Designing a minibinder for a Halanaerobiaceae peptidase A2 domain

The target is a peptidase A2 domain-containing protein from Halanaerobiaceae, and the sequence shown may be just one domain of it.

Target sequence: MTFKIQIKDNLPFVQMKVQYKDKEKMLKNVLVDTGSASSILKGELVREIGIKPEPEDILGSVRGVGGSEFVYIKRVDLLSIGDIIVDDFKIDVGEMDYGFDIDAIIGMDFLQKTGAIIDLHNCSISR

Starting binder, 64 residues: MTKAEQGLEKLRDFLKENKSVFKEAGVGSEEWNKLADSAIDFVYEAYGEIDDDDIAEVIYDVLN

Here is the predicted structure of the unmutated complex.
Amino acid sequence: MTFKIQIKDNLPFVQMKVQYKDKEKMLKNVLVDTGSASSILKGELVREIGIKPEPEDILGSVRGVGGSEFVYIKRVDLLSIGDIIVDDFKIDVGEMDYGFDIDAIIGMDFLQKTGAIIDLHNCSISR
Amino acid sequence: MTKAEQGLEKLRDFLKENKSVFKEAGVGSEEWNKLADSAIDFVYEAYGEIDDDDIAEVIYDVLN
């Protein structure tokens, strides 16, 4: 089954559902980024479903164009873009204050694990 | 150990592991301050509030 990619400022965006324990949230502005090794959620948005720093969490850093950013690592119960689904997935959580409207990035970790196929000509994603 | 003491130890360990990130940012830079604040915020969120003087001491000990 194929799902729409919305092109915003010449970048590919999708919607993605996150489930954590007994709660879920639909993230509306999720950047598809094959140039990112890891996926990251905007911490401010996912706090409403209980994703927050805890003592057992591992801290890490990610490097971007504007420098480094510290993240913490969470294990979410489910990520889905339509029927493209991963369970029990380790994901970074960070501030993601980049100066534009973004709720998350899905990178190579998600894309390779799910076998996602990105069709930029038809603006669609499938598995 | 108290939660505050555990938080200070977590902060100390994380700063030690990431000394090169702080060095590349440069002391006094906007990036350095944001990185420090991010680490402090994590500890506050995970362990509760910790005495600012104790946090400053850990940062000074590890990054100086």
């Amino acid at each position: 089954m194929t799902f729409k990619i919305q092109i915003k400022d010449n970048l590919p965006f999708v919607q993605m559902k996150v489930q954590y324990k007994d709660k879920e949230k639909m993230l509306k502005n999720v950047l598809v980024d094959t140039g990112s090794a890891s996926s990251i959620l905007k911490g401010e948005l996912v706090r409403e479903i209980g994703i927050k720093p805890e003592p057992e969490d591992i801290l890490g850093s990610v490097r971007g164009v504007g420098g480094s950013e510290f993240v913490y690592i969470k294990r979410v119960d489910l990520l889905s873009i339509g029927d493209i689904i991963v369970d029990d997935f380790k994901i970074d959580v960070g501030e993601m204050d980049y100066g534009f409207d973004i709720d998350a990035i899905i990178g190579m970790d998600f894309l390779q694990k799910t076998g996602a196929i990105i069709d930029l000509h038809n603006c669609s994603i499938s598995r | 150990m108290t939660k505050a003491e555990q938080g200070l130890e977590k902060l100390r360990d994380f700063l030690k592991e990431n000394k090169s990130v702080f060095k590349e940012a440069g002391v006094g830079s906007e990036e350095w301050n944001k990185l420090a604040d991010s680490a402090i915020d994590f500890v506050y969120e995970a362990y509760g509030e910790i005495d600012d003087d104790d946090i400053a001491e850990v940062i000074y000990d590890v990054l100086n």

The target's site includes a loop carrying Pro53 and Pro55, strands bearing Leu59, Ser61, Ser68, Phe70 and Tyr72, and the charged residues Arg47, Arg63, Glu95 and Asp97. The binder faces it with helices 1 and 2. Every structure, gain, loss and tie described here is a computational estimate, not a measurement. Replacements are always in the binder and are made on the working design, the best one so far.

1. Glu31→Ala + Ala46→Asp. Glu31 hydrogen-bonds to the backbone of target Ser68, and Ala46 rests against target Pro53, Glu54 and Pro55. In the computational model, does this pair tighten or loosen the complex? It loosens it greatly, leaving no reliable placement for the binder. Losing the hydrogen bond could be responsible, as could pushing a carboxylate against the proline-rich, acidic loop.

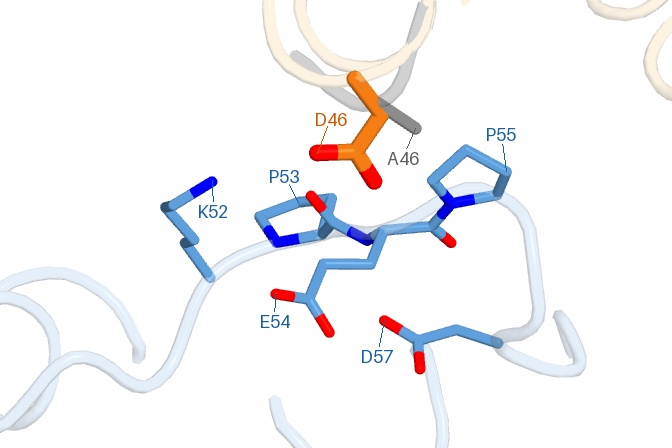
Ala46→Asp, overlaid on the earlier pose near target Pro53, Glu54 and Pro55, with the old side chain gray, the new one orange and target residues blue. Throughout, dashed lines are the polar contacts of just the one model drawn; only those that persist from model to model count as bonds in the text.

2. Tyr47→Arg. This helix 2 tyrosine lies against target Pro55 and hydrogen-bonds to its backbone. What is the predicted verdict? Strongly detrimental. The model cannot settle on a complex, perhaps because a flexible, charged chain is a poor substitute for a flat ring against proline.

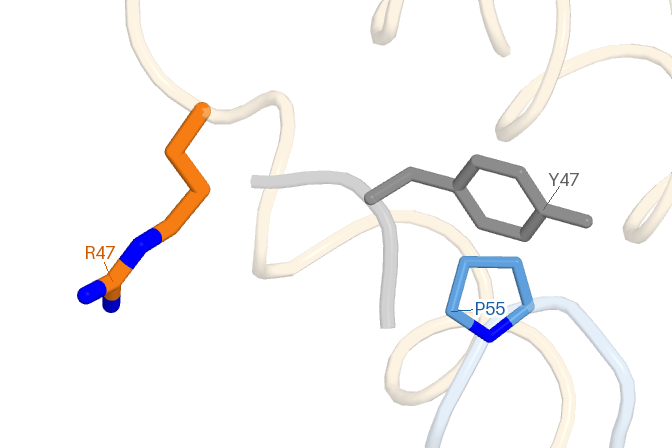
Tyr47→Arg, overlaid on the earlier pose beside target Pro55.

3. Glu24→Tyr + Leu35→Ala + Asp41→Leu. Glu24 forms a salt bridge with target Arg63, Leu35 touches target Ser68 and Phe70, and Asp41 sits near the like-charged target Glu95. Do these replacements compromise predicted binding? Yes, severely. Tyr24 and Leu41 find no lasting partner, while Ala35 reaches only Phe70. Thinner hydrophobic contact at position 35 is plausible as a cause, but this design cannot separate the three.

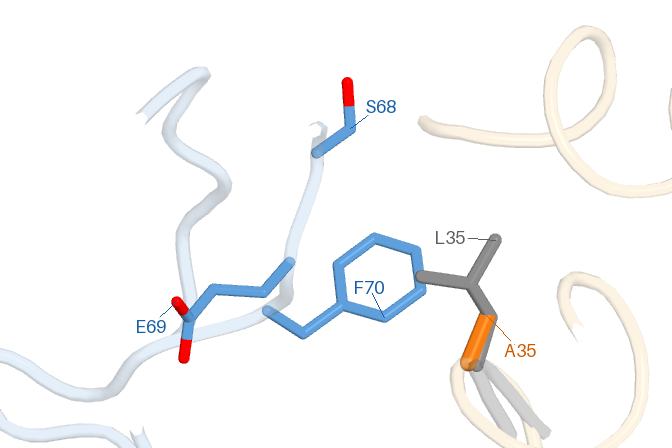
Leu35→Ala with target Ser68, Glu69 and Phe70.

4. Glu24→Tyr. Here the helix 1 partner of target Arg63 is replaced alone. Would you regret ordering this one, going by the prediction? No, binding improves, and this becomes the working design. Tyr24 makes no steady contact, but binder Lys10 gains target Leu59, and binder Asn18 and Glu31 gain hydrogen bonds to target Ser61 and Ser68. Binder Asn18, Val21 and Phe22 leave target Phe70. The benefit may come from this resettling, and the previous loss probably involves position 35 or 41.

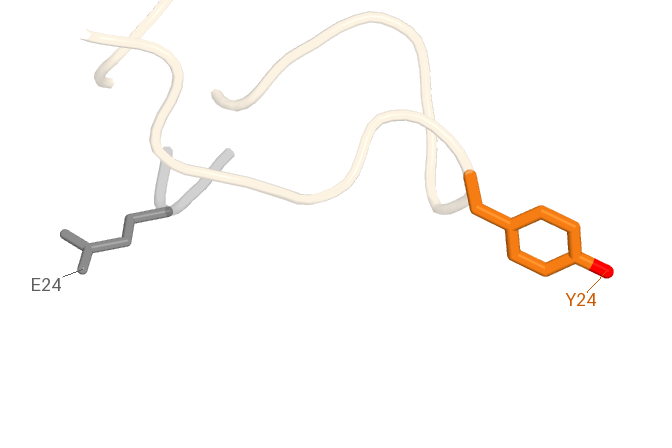
Glu24→Tyr, with the old binder overlaid on the new pose and no target residue close enough to draw.

5. Phe14→Tyr + Tyr47→Arg. Phe14, in helix 1, nestles against target Leu59, Gly60 and Phe70, while Tyr47 holds target Pro55. Does the pair bring about stronger predicted binding? No, binding weakens sharply, and no dependable pose emerges. Arg47 has already been damaging alone, so this says little about the extra hydroxyl at position 14.

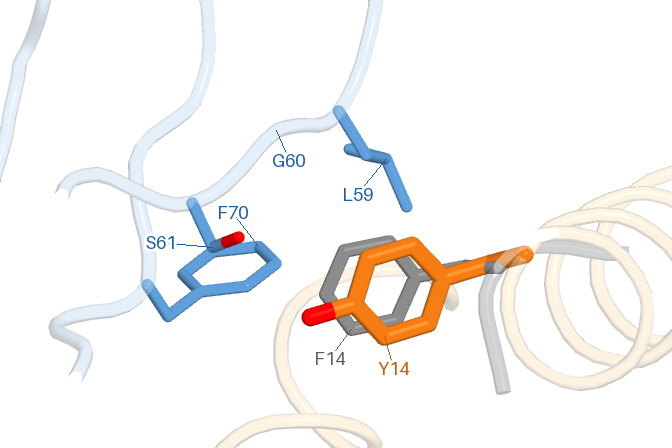
Phe14→Tyr, overlaid on the earlier pose near target Leu59, Gly60, Ser61 and Phe70.

6. Lys16→Glu + Asp37→Asn. These residues, in helices 1 and 2 respectively, have no lasting contact with the target. Would replacing them make the modelled binding worse or better? Better, and both are carried forward. The new side chains also stay clear of the target, and binder Glu31 loses its added hydrogen bond and its packing with target Ser68. The contacts do not explain the gain.

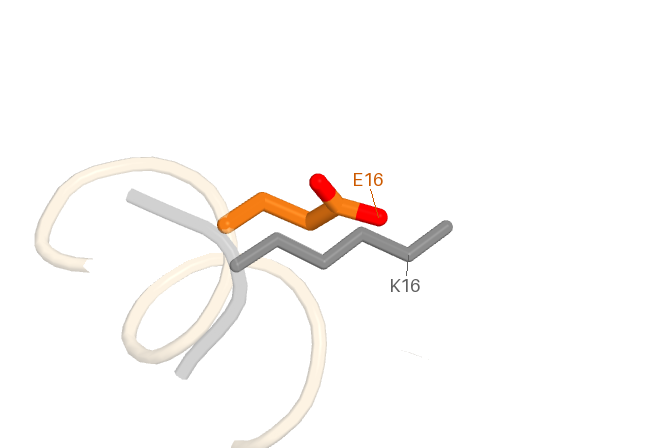
Lys16→Glu, with no target residue close enough to draw.

7. Ser38→Lys + Tyr47→Ser. Ser38, in helix 2, touches target Phe70 and hydrogen-bonds to target Glu95, and Tyr47 covers target Pro55. Does the modelled complex tighten or loosen? It loosens greatly, and the binder's position becomes uncertain. Serine lacks a ring to lay against proline, and lysine may be too long for position 38 despite the nearby acid. Either could account for the loss.

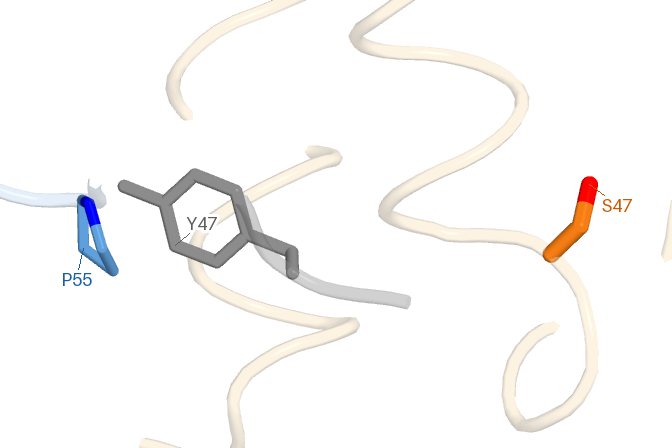
Tyr47→Ser, overlaid on the earlier pose beside target Pro55.

8. Ser20→Lys + Glu30→Lys + Ala39→Pro. Ser20 and Glu30 have no steady target partner, whereas Ala39, within helix 2, touches target Phe70. What verdict does the model give? Heavily detrimental, with no trustworthy pose. Proline is the natural suspect because it lacks the amide hydrogen that a helix needs, though the lysines could contribute.

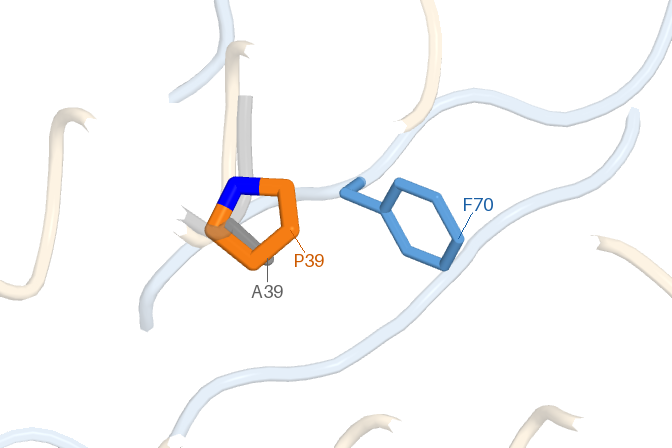
Ala39→Pro with target Phe70.

9. Ala39→Pro. Only the alanine facing target Phe70 changes this time. Does that compromise predicted binding? Yes, severely, and again the binder cannot be placed with confidence. Proline is enough without the lysines, probably because it distorts the stretch of helix that presents binder Leu35, Ser38 and Phe42 to the target.

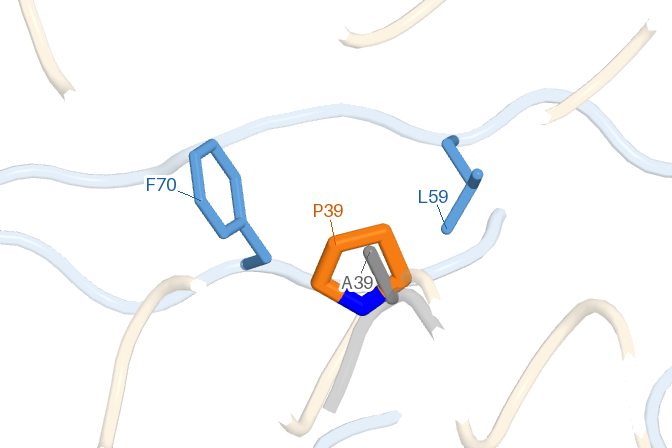
Ala39→Pro with target Leu59 and Phe70.

10. Glu30→Lys + Ala39→Pro. A charge reversal at Glu30, which has no regular target contact, accompanies the replacement next to target Phe70. On the model's evidence, would you regret ordering it? Probably, since binding gets much worse. No clear pose is found, so Lys30 does not appear to offset the proline.

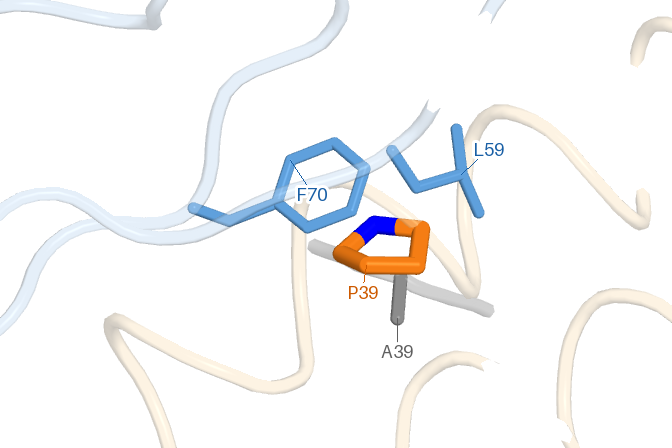
Ala39→Pro, overlaid on the earlier pose near target Leu59 and Phe70.

11. Ala39→Pro + Tyr47→Phe. Ala39 meets target Phe70, and Tyr47 offers both a ring and a hydrogen bond to target Pro55. Is stronger binding expected? No, it is far weaker, and the arrangement of the complex is unresolved. Pro39 alone does as much, so it masks any effect of removing the tyrosine hydroxyl.

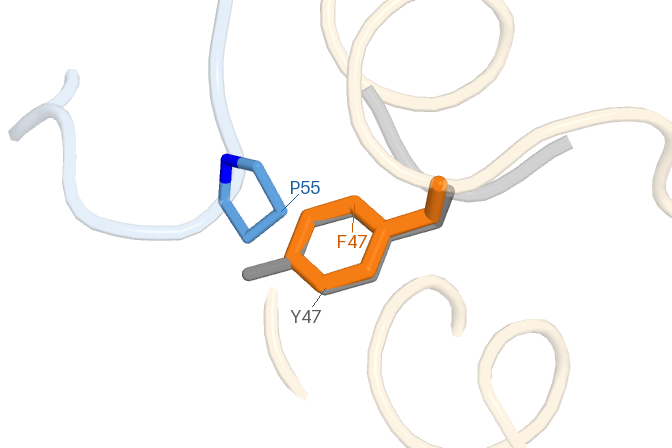
Tyr47→Phe with target Pro55.

12. Ser38→Glu. The small serine fits beside target Phe70 and hydrogen-bonds to target Glu95. Would glutamate make predicted binding worse or better? Much worse. Glu38 touches both residues, but the hydrogen bond gives way to a close approach of like charges. Although binder Asp41 is no longer near Glu95, repulsion and crowding at position 38 probably outweigh that relief.

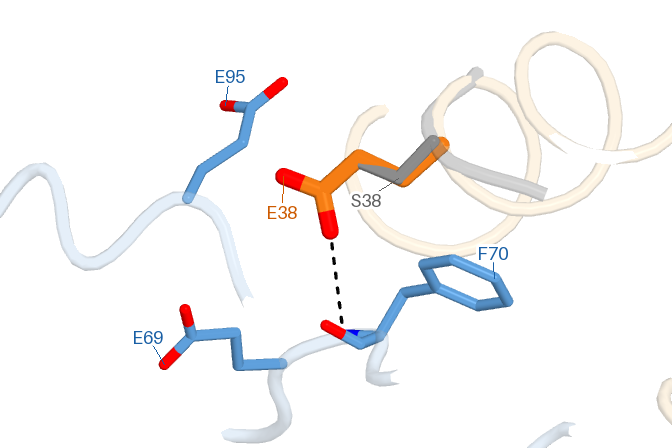
Ser38→Glu with target Glu69, Phe70 and Glu95.

13. Ala46→Pro. This helix 2 alanine tucks against target Pro53, Glu54 and Pro55. Does proline tighten or loosen the computed complex? It loosens it drastically, leaving no credible pose. Proline may disrupt the helix where it meets the loop. Together with the design containing Asp46, this suggests a spot suited to a small, neutral, helix-forming residue.

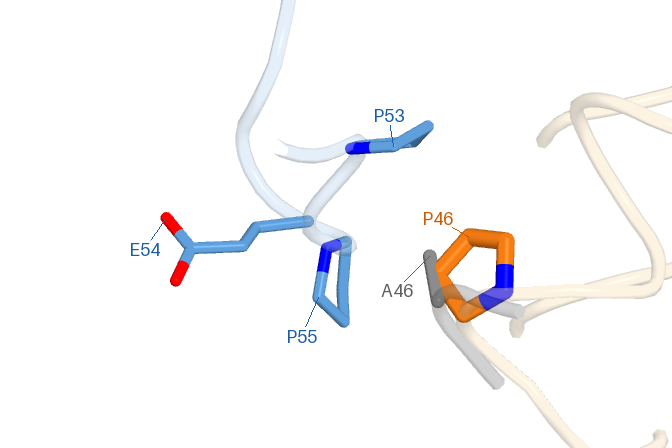
Ala46→Pro with target Pro53, Glu54 and Pro55.

14. Val21→Asp. In the working design, this helix 1 valine only grazes target Ser61 and Ser68. What is the computed verdict? Detrimental. Asp21 has no stable target contact, and binder Glu31 trades its contact with target Gly67 for a hydrogen bond to Ser68. A charge may be unwelcome at this edge of the interface, though the contacts offer little explanation.

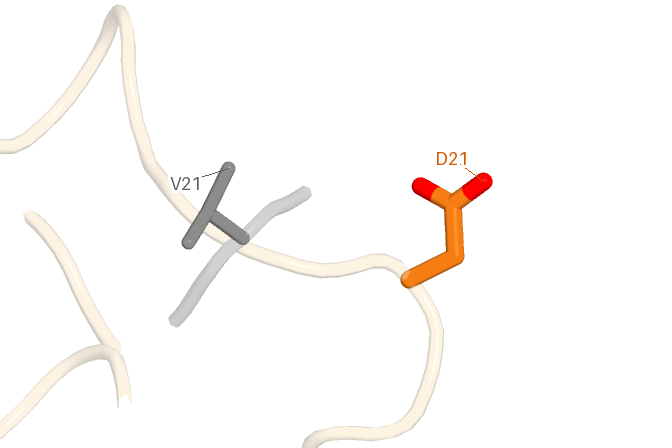
Val21→Asp, with the old binder overlaid on the new pose and no target residue close enough to draw.

15. Lys23→Glu + Glu30→Lys + Tyr47→Phe. Of the old residues, only Tyr47 steadily engages the target, through its ring and its hydrogen bond at Pro55. Do these replacements compromise predicted binding? No, they roughly match the working design, which is kept. Phe47 still lies against Pro55 without the hydrogen bond, and Glu23 and Lys30 have no lasting partners. The ring appears to matter more than the hydroxyl, although opposing effects could be cancelling.

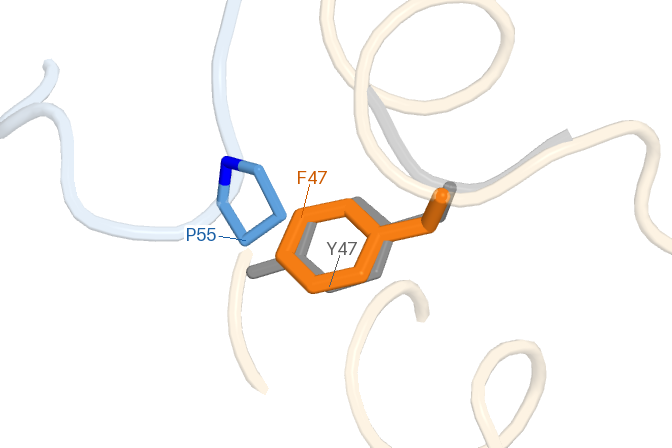
Tyr47→Phe with target Pro55.

16. Val21→Leu. The valine that brushes target Ser61 and Ser68 is exchanged for a larger hydrophobic residue. Does the model suggest you would regret ordering it? Probably, because binding gets far worse. Leu21 reaches target Ser68 and Phe70, and binder Asn18 and Phe22 also meet Phe70. However, the binder's Asn18 loses its hydrogen bond to Ser61, its Glu31 leaves Gly67, and its Phe42 leaves Phe70. The added bulk seems to displace more useful contacts than it makes.

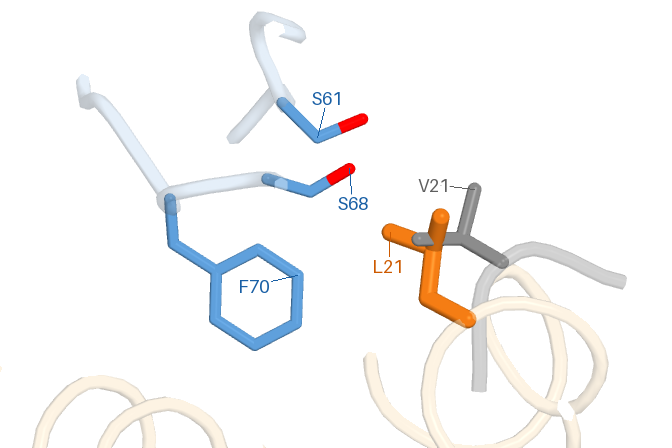
Val21→Leu with target Ser61, Ser68 and Phe70.

17. Lys23→Glu + Tyr24→Glu + Tyr47→Phe. Lys23 and Tyr24 make no sustained target contact, while Tyr47 rests on target Pro55 and bonds to its backbone. Do these replacements bring about stronger predicted binding? Yes, and all three are kept. Glu24 restores the salt bridge to target Arg63, Phe47 stays against Pro55, and Glu23 has no steady partner. The bridge may help, but this design also differs from design 15 in retaining Glu30. Since removing Glu24 was favorable earlier, its value seems to depend on the surrounding sequence.

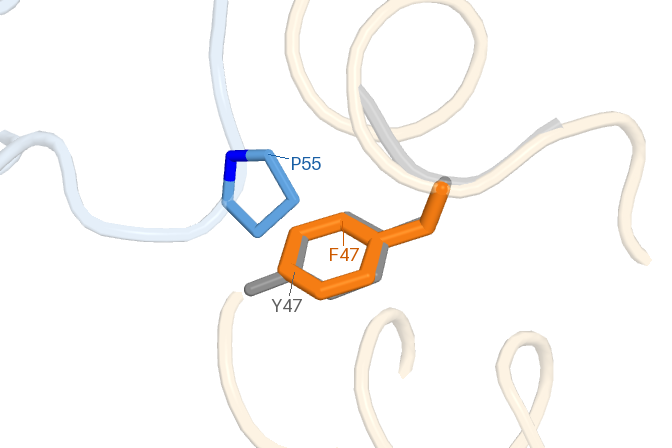
Tyr47→Phe with target Pro55.

Design 17 is the best overall, with a confidently modelled interface and far better predicted binding than the start. Its net changes are Lys16→Glu + Lys23→Glu + Asp37→Asn + Tyr47→Phe.

Final binder: MTKAEQGLEKLRDFLEENKSVFEEAGVGSEEWNKLANSAIDFVYEAFGEIDDDDIAEVIYDVLN

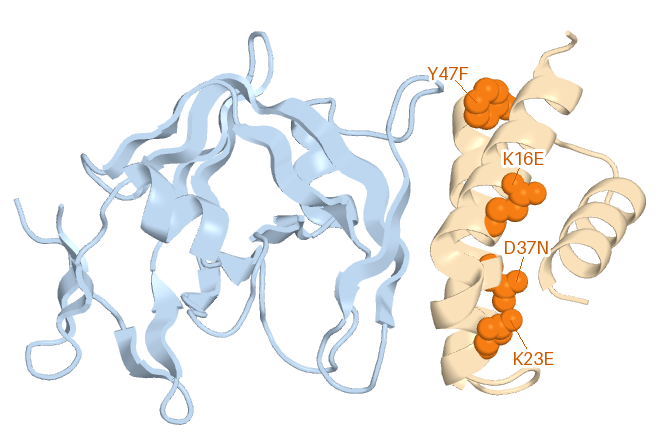
The final complex, with the target pale blue, the binder pale orange and side chains that differ from the start as orange spheres.

The predictions favor a binder that covers the target's hydrophobic patch around Leu59 and Phe70 with Phe14, Leu35, Ala39 and Phe42, although only position 39 among these is tested alone. At the target's proline loop, they favor a small residue at binder position 46 and an aromatic ring at 47, whose hydroxyl appears dispensable. Binder position 38 suits a small hydrogen-bond donor facing target Glu95, and position 21 does better with valine than with aspartate or leucine.

Polar contacts surround this core in the final model. Binder Lys10 bonds to the backbone of target Pro55 and Asp57, Asn18 to target Ser61, and Glu31 to the backbone of target Ser68. Salt bridges join binder Lys34 to target Glu95 and Asp97, binder Glu45 to target Arg47, and binder Glu24 to target Arg63, though the last is not always an advantage. In the binder, the predictions argue against proline at 39 or 46, glutamate at 38, arginine at 47, and added charge or bulk at 21.